User: What surface of the HNH endonuclease from Enterobacterales does this minibinder cover?

Target: MKYFNQPLENDIDKITEIANANYSGSKLIENNLNIFIERYKEYYSCKGAALSINGMFGLNDARESIKKLYKSKGKQLSFIKELRDKNTGKCCSMCGANLSTQIDHFLPQEFFPEYSILSANLIPICKCNQKKGKFTIGDNIDEILLHPRYEKKLSKRIITAKIRNHDGAIEIYLEFNPPKKISNAKGLAFHYEKIVDSDLLITTIRERFYEMKRAPSSVVYTLADRINSPQELRNILFSHLRSFDKRHQSQNNWESIFIHALLEKRTFNWIWRKISAPDRKYDESF

Starting binder: DRERELREAADEVERAAEAGRDTREASDRLIELYFREQRLAAQNPELWARLRDAFRRARDVLLRYL

Predicted complex (target, then binder):
């Protein structure tokens, strides 16, 4: 999960420029420009909340023309490719996975074609987009997905993991630990339960831990060599944790979740015992 | 009756689809009604609870035919 705070476009200037250009949808936008501007202002005012949007009604004949704009390579739409390029190698905003991400819509084009090129509605998202689907609202009034562009709490350390060894089998225990007084705790729990693929996260952590056991330097390069104290090991792991937190602008990215799990007392002490063994060879497996 | 109107709109999408008719107009009406009724019910938990099954059906119909 991630607060996606990258700069927005001047969306009103962009839609105005497109209305005056030669796209297949330009005439439609020109004829309705005041409505598009009103709809953009509404989105900003309510932070993209579907329950607060009075909306352009229905899927009118313009839907396909507006959807084509999102895929256009014209000058006024180059920001979409730039946004995609800037987010290559960064985590998914909805779940925190470091999987192949695309830029897609928070509010779907199928229901809100007017927001197809609105930069505030564009987020980096991985295959968890299939779990998100077309609806941001669940069965209950308080089951509302959190918007990555507006919800800073998505970047707070809330998802943690414990690593345990049961007779040679590595087991991963996920923990969901929001602060007790966090605002909209029910919406955050709904977002976590619906969007974060717990089985995939568990598998990701388990496989990364096995990689670290086989080739310690392939996961944390400083584990190849002698570490002189438990405090030095702790400082090394914290430095990696802070680096991933900063790279992804989130403490709930899956690389940070893994390193944070290595700092858990039992797992940390196990690593220390392995790396401090008197006869340990350079980059020896754990 | 809000619930009946929402259910009838969902039924019309399904009827149009099953008859091989264009579902665009019926779908547009259902989408409009779905978000309007959710917005009106957003501050009224009792109204939301009464409409919950109708919202769920509307969602299922839209996912299937849209």
């Amino acid at each position: 999960m991630k607060y996606f705070n990258q700069p927005l476009e001047n969306d009103i200037d962009k839609i105005t420029e497109i209305a005056n250009a030669n796209y297949s949808g330009s005439k439609l936008i020109e004829n309705n420009l005041n409505i598009f501007i009103e709809r953009y202002k509404e989105y900003y005012s309510c932070k993209g909340a579907a329950l607060s949007i009075n909306g352009m009604f229905g899927l009118n004949d313009a839907r396909e023309s507006i959807k084509k704009l999102y895929k256009s390579k014209g000058k006024q739409l180059s920001f979409i490719k730039e946004l995609r390029d800037k987010n290559t190698g960064k985590c998914c905003s909805m779940c925190g996975a470091n999987l192949s991400t695309q830029i897609d819509h928070f509010l779907p084009q199928e229901f809100f074609p007017e927001y197809s090129i609105l930069s505030a509605n564009l987020i980096p998202i991985c295959k968890c987009n299939q779990k998100k689907g077309k609806f941001t609202i669940g069965d209950n009034i308080d089951e509302i997905l959190l918007h990555p562009r507006y919800e800073k709490k998505l970047s707070k350390r809330i998802i943690t993991a414990k690593i345990r060894n049961h007779d040679g089998a590595i087991e991963i225990y996920l923990e969901f630990n929001p602060p007790k007084k966090i605002s909209n705790a029910k919406g955050l729990a709904f977002h976590y339960e619906k969007i974060v693929d717990s089985d995939l996260l568990i598998t990701t952590i388990r496989e990364r831990f096995y990689e670290m056991k086989r080739a310690p330097s392939s996961v944390v390069y400083t584990l190849a060599d002698r570490i002189n104290s438990p405090q030095e090991l702790r400082n090394i792991l914290f430095s990696h944790l802070r680096s991933f937190d900063k790279r992804h602008q989130s403490q709930n990215n899956w690389e940070s979740i893994f390193i944070h799990a290595l700092l858990e007392k039992r797992t940390f002490n196990w690593i220390w015992r392995k790396i401090s063994a008197p006869d340990r060879k350079y980059d020896e497996s754990f | 009756d809000r619930e009946r109107e929402l259910r009838e709109a969902a039924d019309e999408v399904e009827r149009a689809a099953e008859a091989g008719r264009d579902t665009r107009e019926a779908s547009d009406r259902l989408i409009e009604l779905y978000f309007r009724e959710q917005r009106l019910a957003a501050q009224n938990p009792e109204l939301w609870a009464r409409l919950r099954d109708a919202f769920r059906r509307a969602r299922d119909v839209l996912l299937r035919y849209l």

Advisor: Mostly loops. The target offers a hydrophobic patch at Phe111, Phe112 and Phe135, a stretch from Ile137 to Ile141 that includes acidic Asp139, and a flank around Leu51 and Asn54. The binder covers these with its second and third helices. All structures and binding effects here are computed, with no laboratory measurements behind them.

User: The first round is L66V. What happens when the binder's last residue, which rests on target Phe111, shrinks?

Advisor: Expected binding is about the same, so the starting design remains the incumbent. Valine only grazes target Phe111 and Lys134, suggesting that leucine's extra reach matters little.

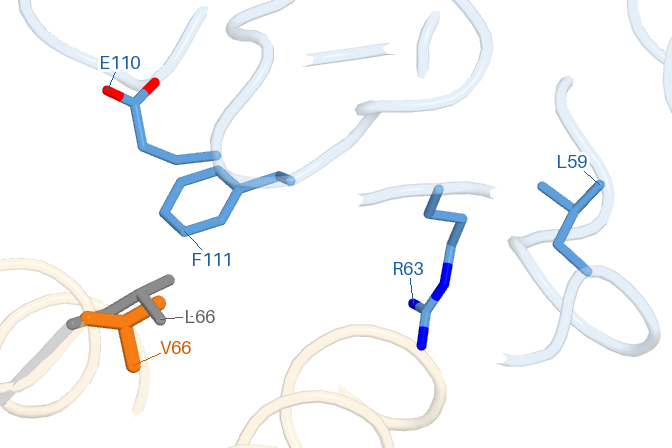
L66V near target Glu110 and Phe111, with the old side chain gray, the new one orange and target residues blue. In every panel, a dashed line is a polar contact in that particular model; the text follows the consensus of the predictions, so the two can differ.

User: Next is F35Y+R39Y+R59L. In helix 2, binder Phe35 touches target Phe111 and Phe112, while Arg39 meets Leu51 and Ser52 and hydrogen-bonds to Asn54. In helix 3, Arg59 lies against target Phe135 and forms a salt bridge with Asp139.

Advisor: This is expected to be a much weaker binder, with no reliable placement on the target. Losing both arginines' polar bonds may be responsible, but the edits cannot be separated.

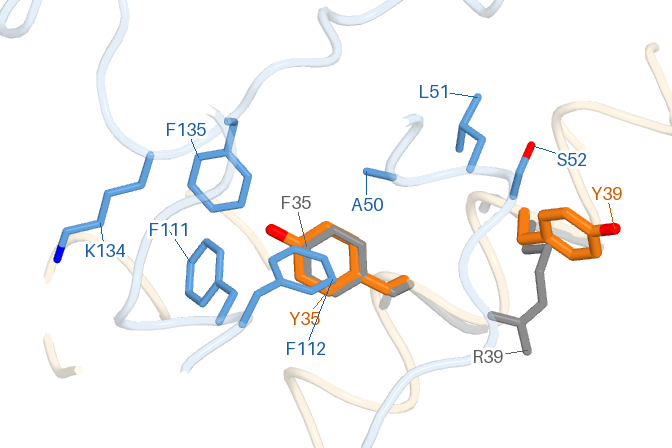
F35Y and R39Y overlaid on the incumbent's pose, near target Leu51, Phe111 and Phe112.

User: What about E32R+L63D+L66V? Binder Glu32 touches target Phe57, Leu63 in helix 3 touches Lys134 and Phe135, and Leu66 touches Phe111.

Advisor: A stronger binder is expected, and it becomes the incumbent. Arg32 brushes target Met56, Asp63 keeps Phe135, and Val66 keeps Phe111. Aspartate may suit the positive charge of target Lys134 nearby, though no edit can be credited individually.

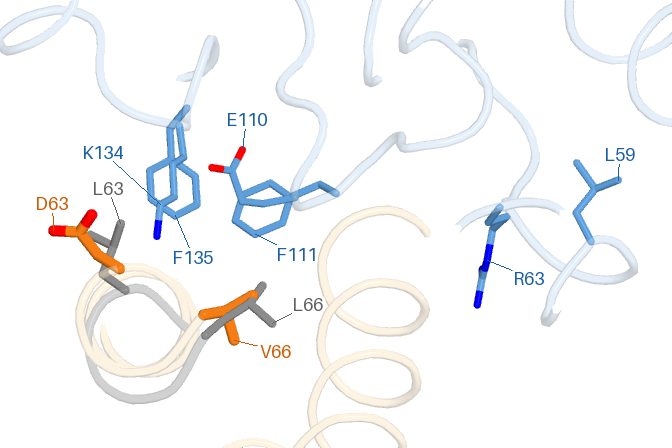
L66V and L63D near target Phe111, Lys134 and Phe135.

User: Then F35Y+R52Y+L62V? Binder Phe35 now touches target Ala50 too. In helix 3, Arg52 hydrogen-bonds to target Asn140 and the Asp139 backbone, and Leu62 contacts Phe111 and Phe135.

Advisor: The variant is expected to bind far more weakly, and its position is uncertain. Tyrosine may not reproduce arginine's hydrogen bonds, and valine may fall short of the aromatic patch.

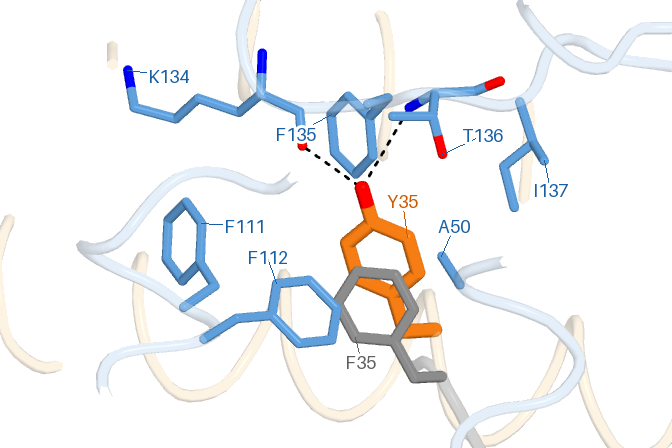
F35Y among target Ala50, Phe111, Phe112 and Ile137.

User: And F35W+R59M+L62V? Binder Phe35 and Leu62 share the aromatic patch, while Arg59 binds target Phe135, Asp139 and the backbone of Ile137 and Gly138.

Advisor: It too is expected to be a much weaker binder, without a dependable pose. Methionine cannot form a salt bridge, and tryptophan may crowd the patch, but neither explanation is tested separately.

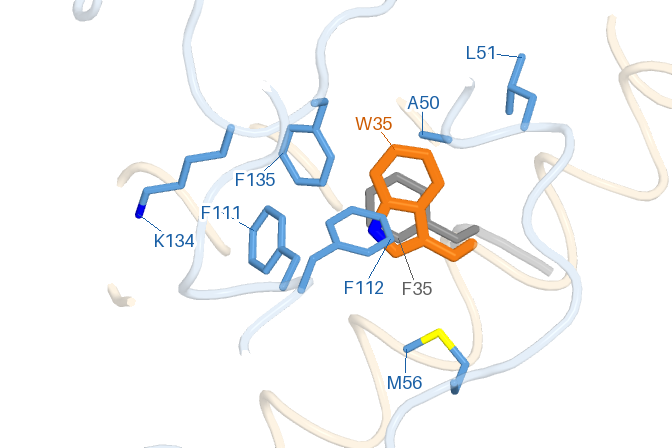
F35W near target Met56, Phe111 and Phe112.

User: T23D changes a helix 2 residue with no consistent target contact. What follows?

Advisor: Predicted binding drops sharply, and no convincing complex emerges. The contacts do not explain this, although the new charge might disturb the binder's own fold.

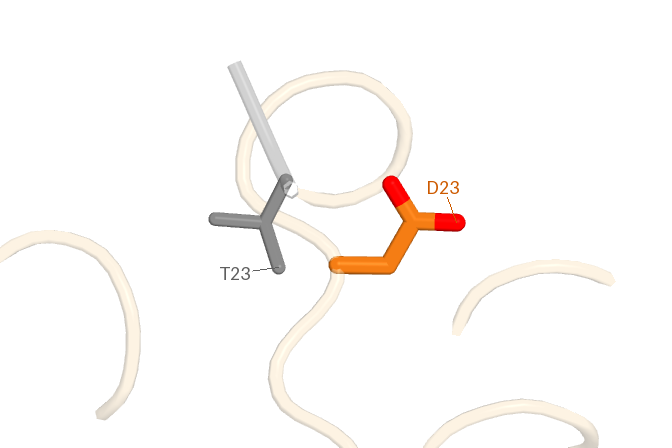
T23D overlaid on the incumbent's pose, with no target residue close enough to draw.

User: How does A16L+F35Y+A41G fare? Binder Ala16 in helix 1 has no lasting target contact, Phe35 sits in the aromatic patch, and Ala41 in helix 2 skims target Ile141.

Advisor: Expect a far weaker binder, docked differently. Leu16 still makes no lasting contact, Tyr35 meets target Phe111, Phe112, Phe135 and Ile137, and Gly41 grazes Met56, Phe57 and Gly58. Glycine could loosen the helix, or leucine could alter the binder's core.

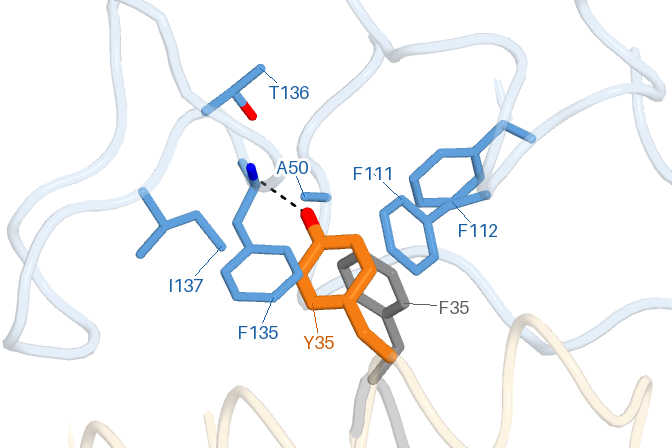
F35Y near target Phe111, Phe112, Phe135 and Ile137.

User: What of A41L alone, enlarging the alanine that skims target Ile141?

Advisor: The expectation is a much weaker binder, with no trustworthy pose. There may be too little room for leucine at this edge.

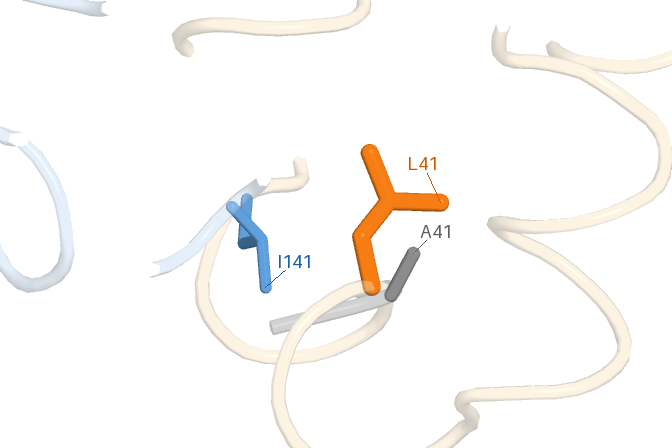
A41L beside target Ile141.

User: And F35Y alone, adding a hydroxyl to the ring that touches target Ala50, Phe111 and Phe112?

Advisor: This is expected to be a stronger binder and becomes the incumbent. Tyr35 keeps those contacts and adds target Ile137, which binder Gln38 now touches too. Tyrosine probably extends the fit while preserving the aromatic packing. The earlier losses with F35Y therefore seem to depend on the accompanying edits.

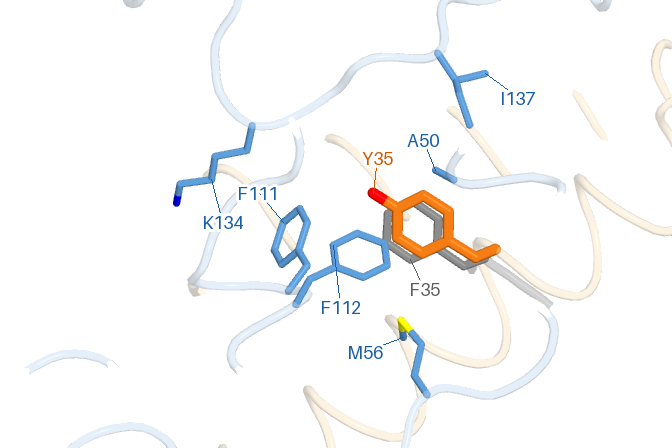
F35Y among target Ala50, Phe111, Phe112 and Ile137.

User: Next is D28Y+N44W+R52Y. Binder Asp28 in helix 2 touches target Asn60, loop residue Asn44 brushes Ile141, and Arg52 hydrogen-bonds to Asp139 and Asn140.

Advisor: A far weaker binder is expected, and it cannot be placed with confidence. Both variants containing R52Y fare badly, which hints that those hydrogen bonds matter, though the other bulky rings could also interfere.

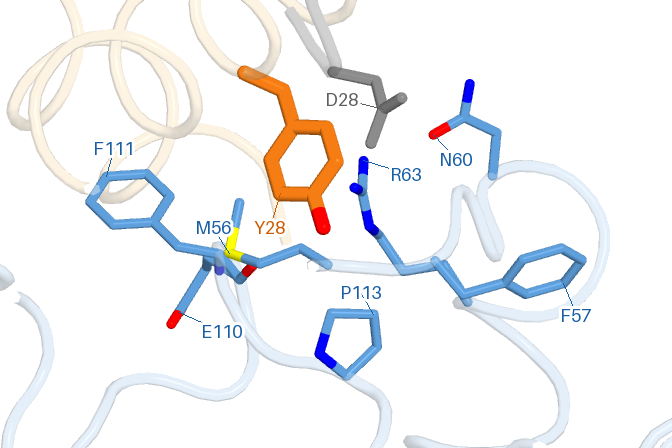
D28Y overlaid on the incumbent's pose, near target Met56, Phe57 and Asn60.

User: What does R39I do? Binder Arg39 touches target Leu51 and hydrogen-bonds to Asn54 and the Ile53 backbone.

Advisor: It gives what is expected to be a weaker binder. Isoleucine keeps target Leu51 but loses both hydrogen bonds, and binder Ile31 loses target Met56. This flank seems to need a polar tip as well as a hydrophobic stem.

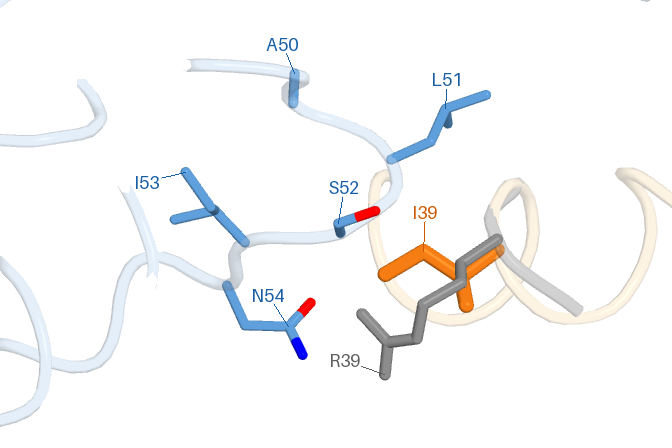
R39I beside target Leu51, Ile53 and Asn54.

User: How about A41D+R59D+V66K? Binder Ala41 skims target Ile141, Arg59 engages Phe135, Gly138 and Asp139, and Val66 touches Phe111.

Advisor: Binding is expected to be much weaker, and the pose is unresolved. Asp59 would face target Asp139 with a like charge, while the other edits put charges beside hydrophobic residues. Any of these could contribute.

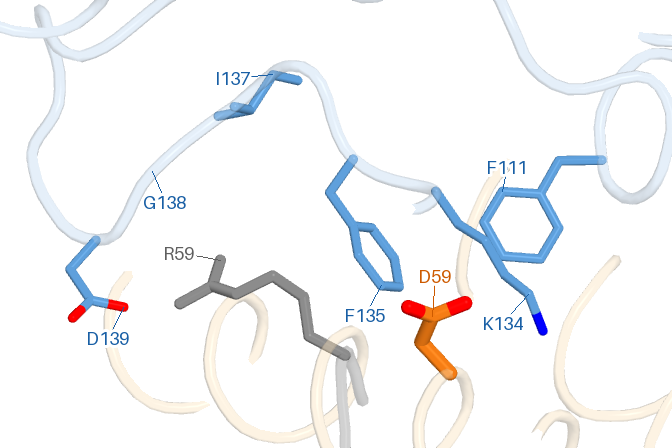
R59D overlaid on the incumbent's pose, near target Phe135, Gly138 and Asp139.

User: And R24L+Y34W+P45Y? In helix 2, binder Arg24 grazes target Asn60 and Asp61, and Tyr34 touches Phe135. Pro45 in helix 3 meets target Ile141.

Advisor: The result is expected to be a weaker binder. Leu24 contacts target Asn60, Trp34 reaches Phe135 and Ile137, and Tyr45 keeps Ile141. However, binder Gln38 and Trp48 lose target Ile137, and Trp48 loses its hydrogen bond to Asp139. Binder Arg59 gains a bond to the target's Ile137 backbone but approaches positive Lys194. The larger rings may displace useful neighbors.

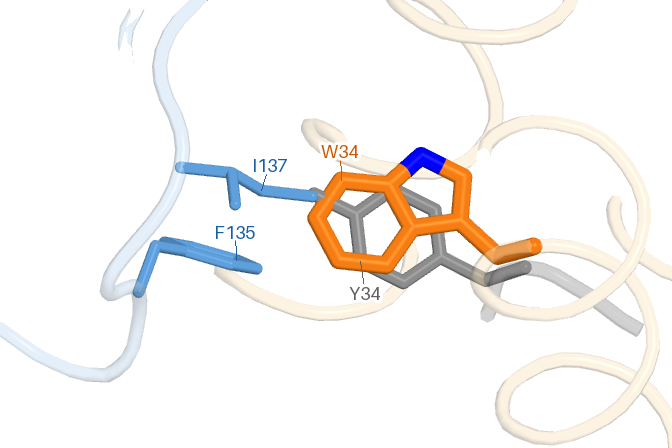
Y34W beside target Phe135 and Ile137.

User: What about Y35Q, replacing the ring that contacts target Ala50, Phe111, Phe112 and Ile137?

Advisor: That is expected to be a much weaker binder. Glutamine only brushes target Gly55, Phe111 and Phe112. Binder Asp28, Ile31 and Gln38 also lose contacts, despite gains elsewhere at target Leu51 and Asp139. A flexible amide apparently cannot replace a ring in this patch.

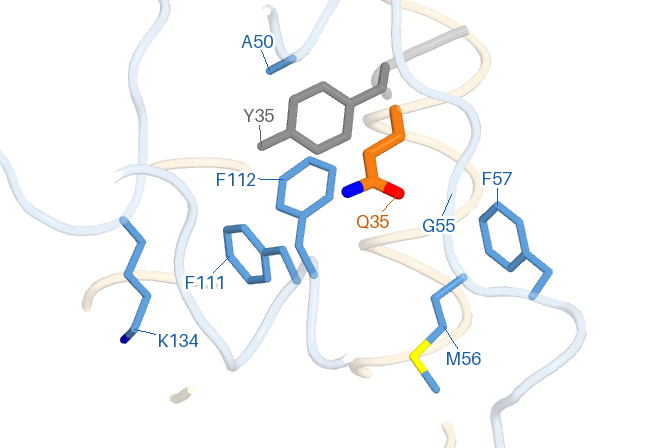
Y35Q near target Gly55, Phe111 and Phe112.

User: Then R24S+Y34M+Q38W? Binder Arg24 skims target Asn60 and Asp61, Tyr34 touches Phe135, and Gln38 in helix 2 touches Ile137.

Advisor: Here a far weaker binder is expected. Ser24 makes no lasting contact, Met34 keeps target Phe135, and Trp38 spans Leu51, Ile137 and Gly138. Meanwhile binder Tyr35 loses target Phe111, and Trp48 loses Ile137 and its Asp139 hydrogen bond. Trp38 may crowd them out, though it is not tested alone.

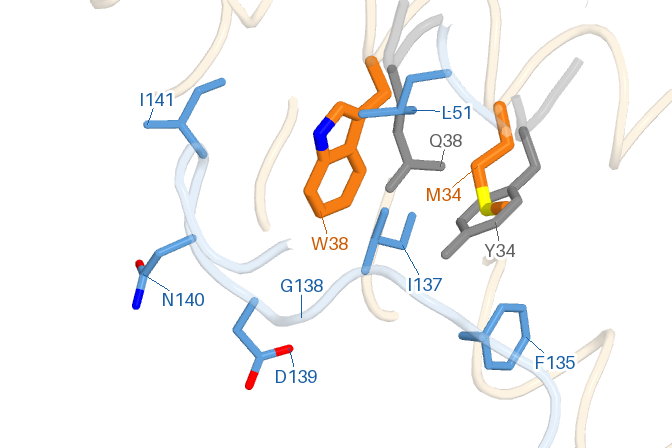
Q38W and Y34M near target Leu51, Phe135, Ile137 and Gly138.

User: And W48L? Binder Trp48 in helix 3 covers target Ile137, Asn140 and Ile141 and hydrogen-bonds to the Asp139 backbone.

Advisor: It is expected to be an equally good binder, roughly, so the incumbent stays. Leucine keeps only target Asn140 and Ile141, and binder Tyr35 and Arg56 lose some contacts. New ones may compensate: binder Tyr34 and Arg59 reach target Ile137, and Arg24 settles against Asn60.

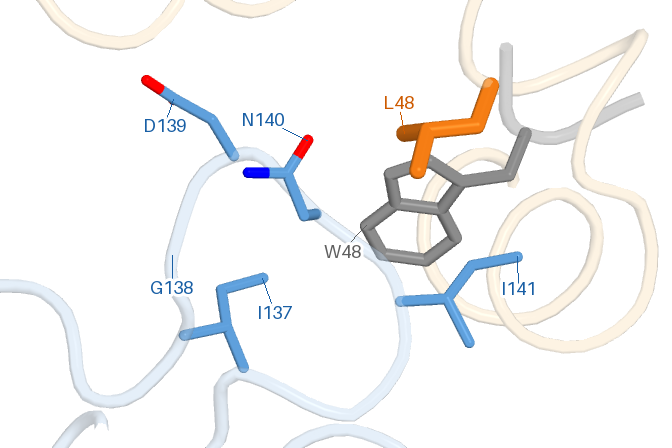
W48L beside target Ile137, Asn140 and Ile141.

User: Which design is best overall, and what does this target want?

Advisor: The best carries E32R+F35Y+L63D+L66V. It has a confidently modelled interface and is expected to be a much stronger binder than the start.

Final binder: DRERELREAADEVERAAEAGRDTREASDRLIRLYYREQRLAAQNPELWARLRDAFRRARDVLDRYV

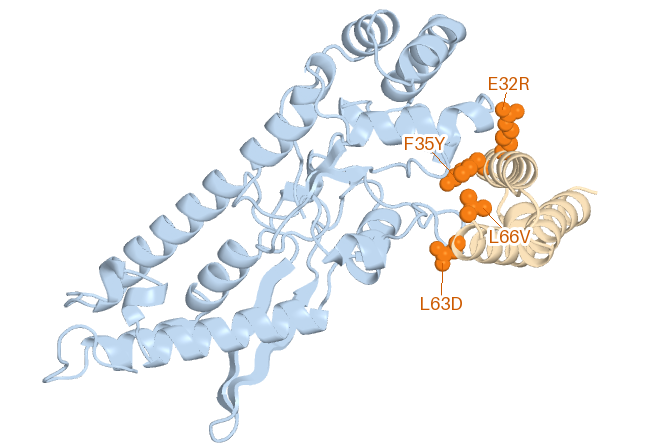
The final complex, with the target pale blue, the binder pale orange and the changed side chains as orange spheres.

The predictions favor an aromatic ring at binder position 35, with tyrosine the best tried, against target Phe111, Phe112 and Ile137. Binder Ile31, Tyr34 and Leu62 surround it with hydrophobic contacts. They also favor arginine at 39 for hydrogen bonds to target Ile53 and Asn54. Binder Arg52, Arg56 and Arg59 bond to target Asp139 and appear worth keeping, although none is tested alone. Arg32 and Asp63 are favored as part of a combination, while position 48 tolerates leucine and 66 takes leucine or valine.

The predictions disfavor glutamine at binder position 35, isoleucine at 39, leucine at 41 and aspartate at 23. Less certainly, they argue against removing the arginines around target Asp139, shortening binder Leu62 or adding bulky rings that disrupt neighboring contacts.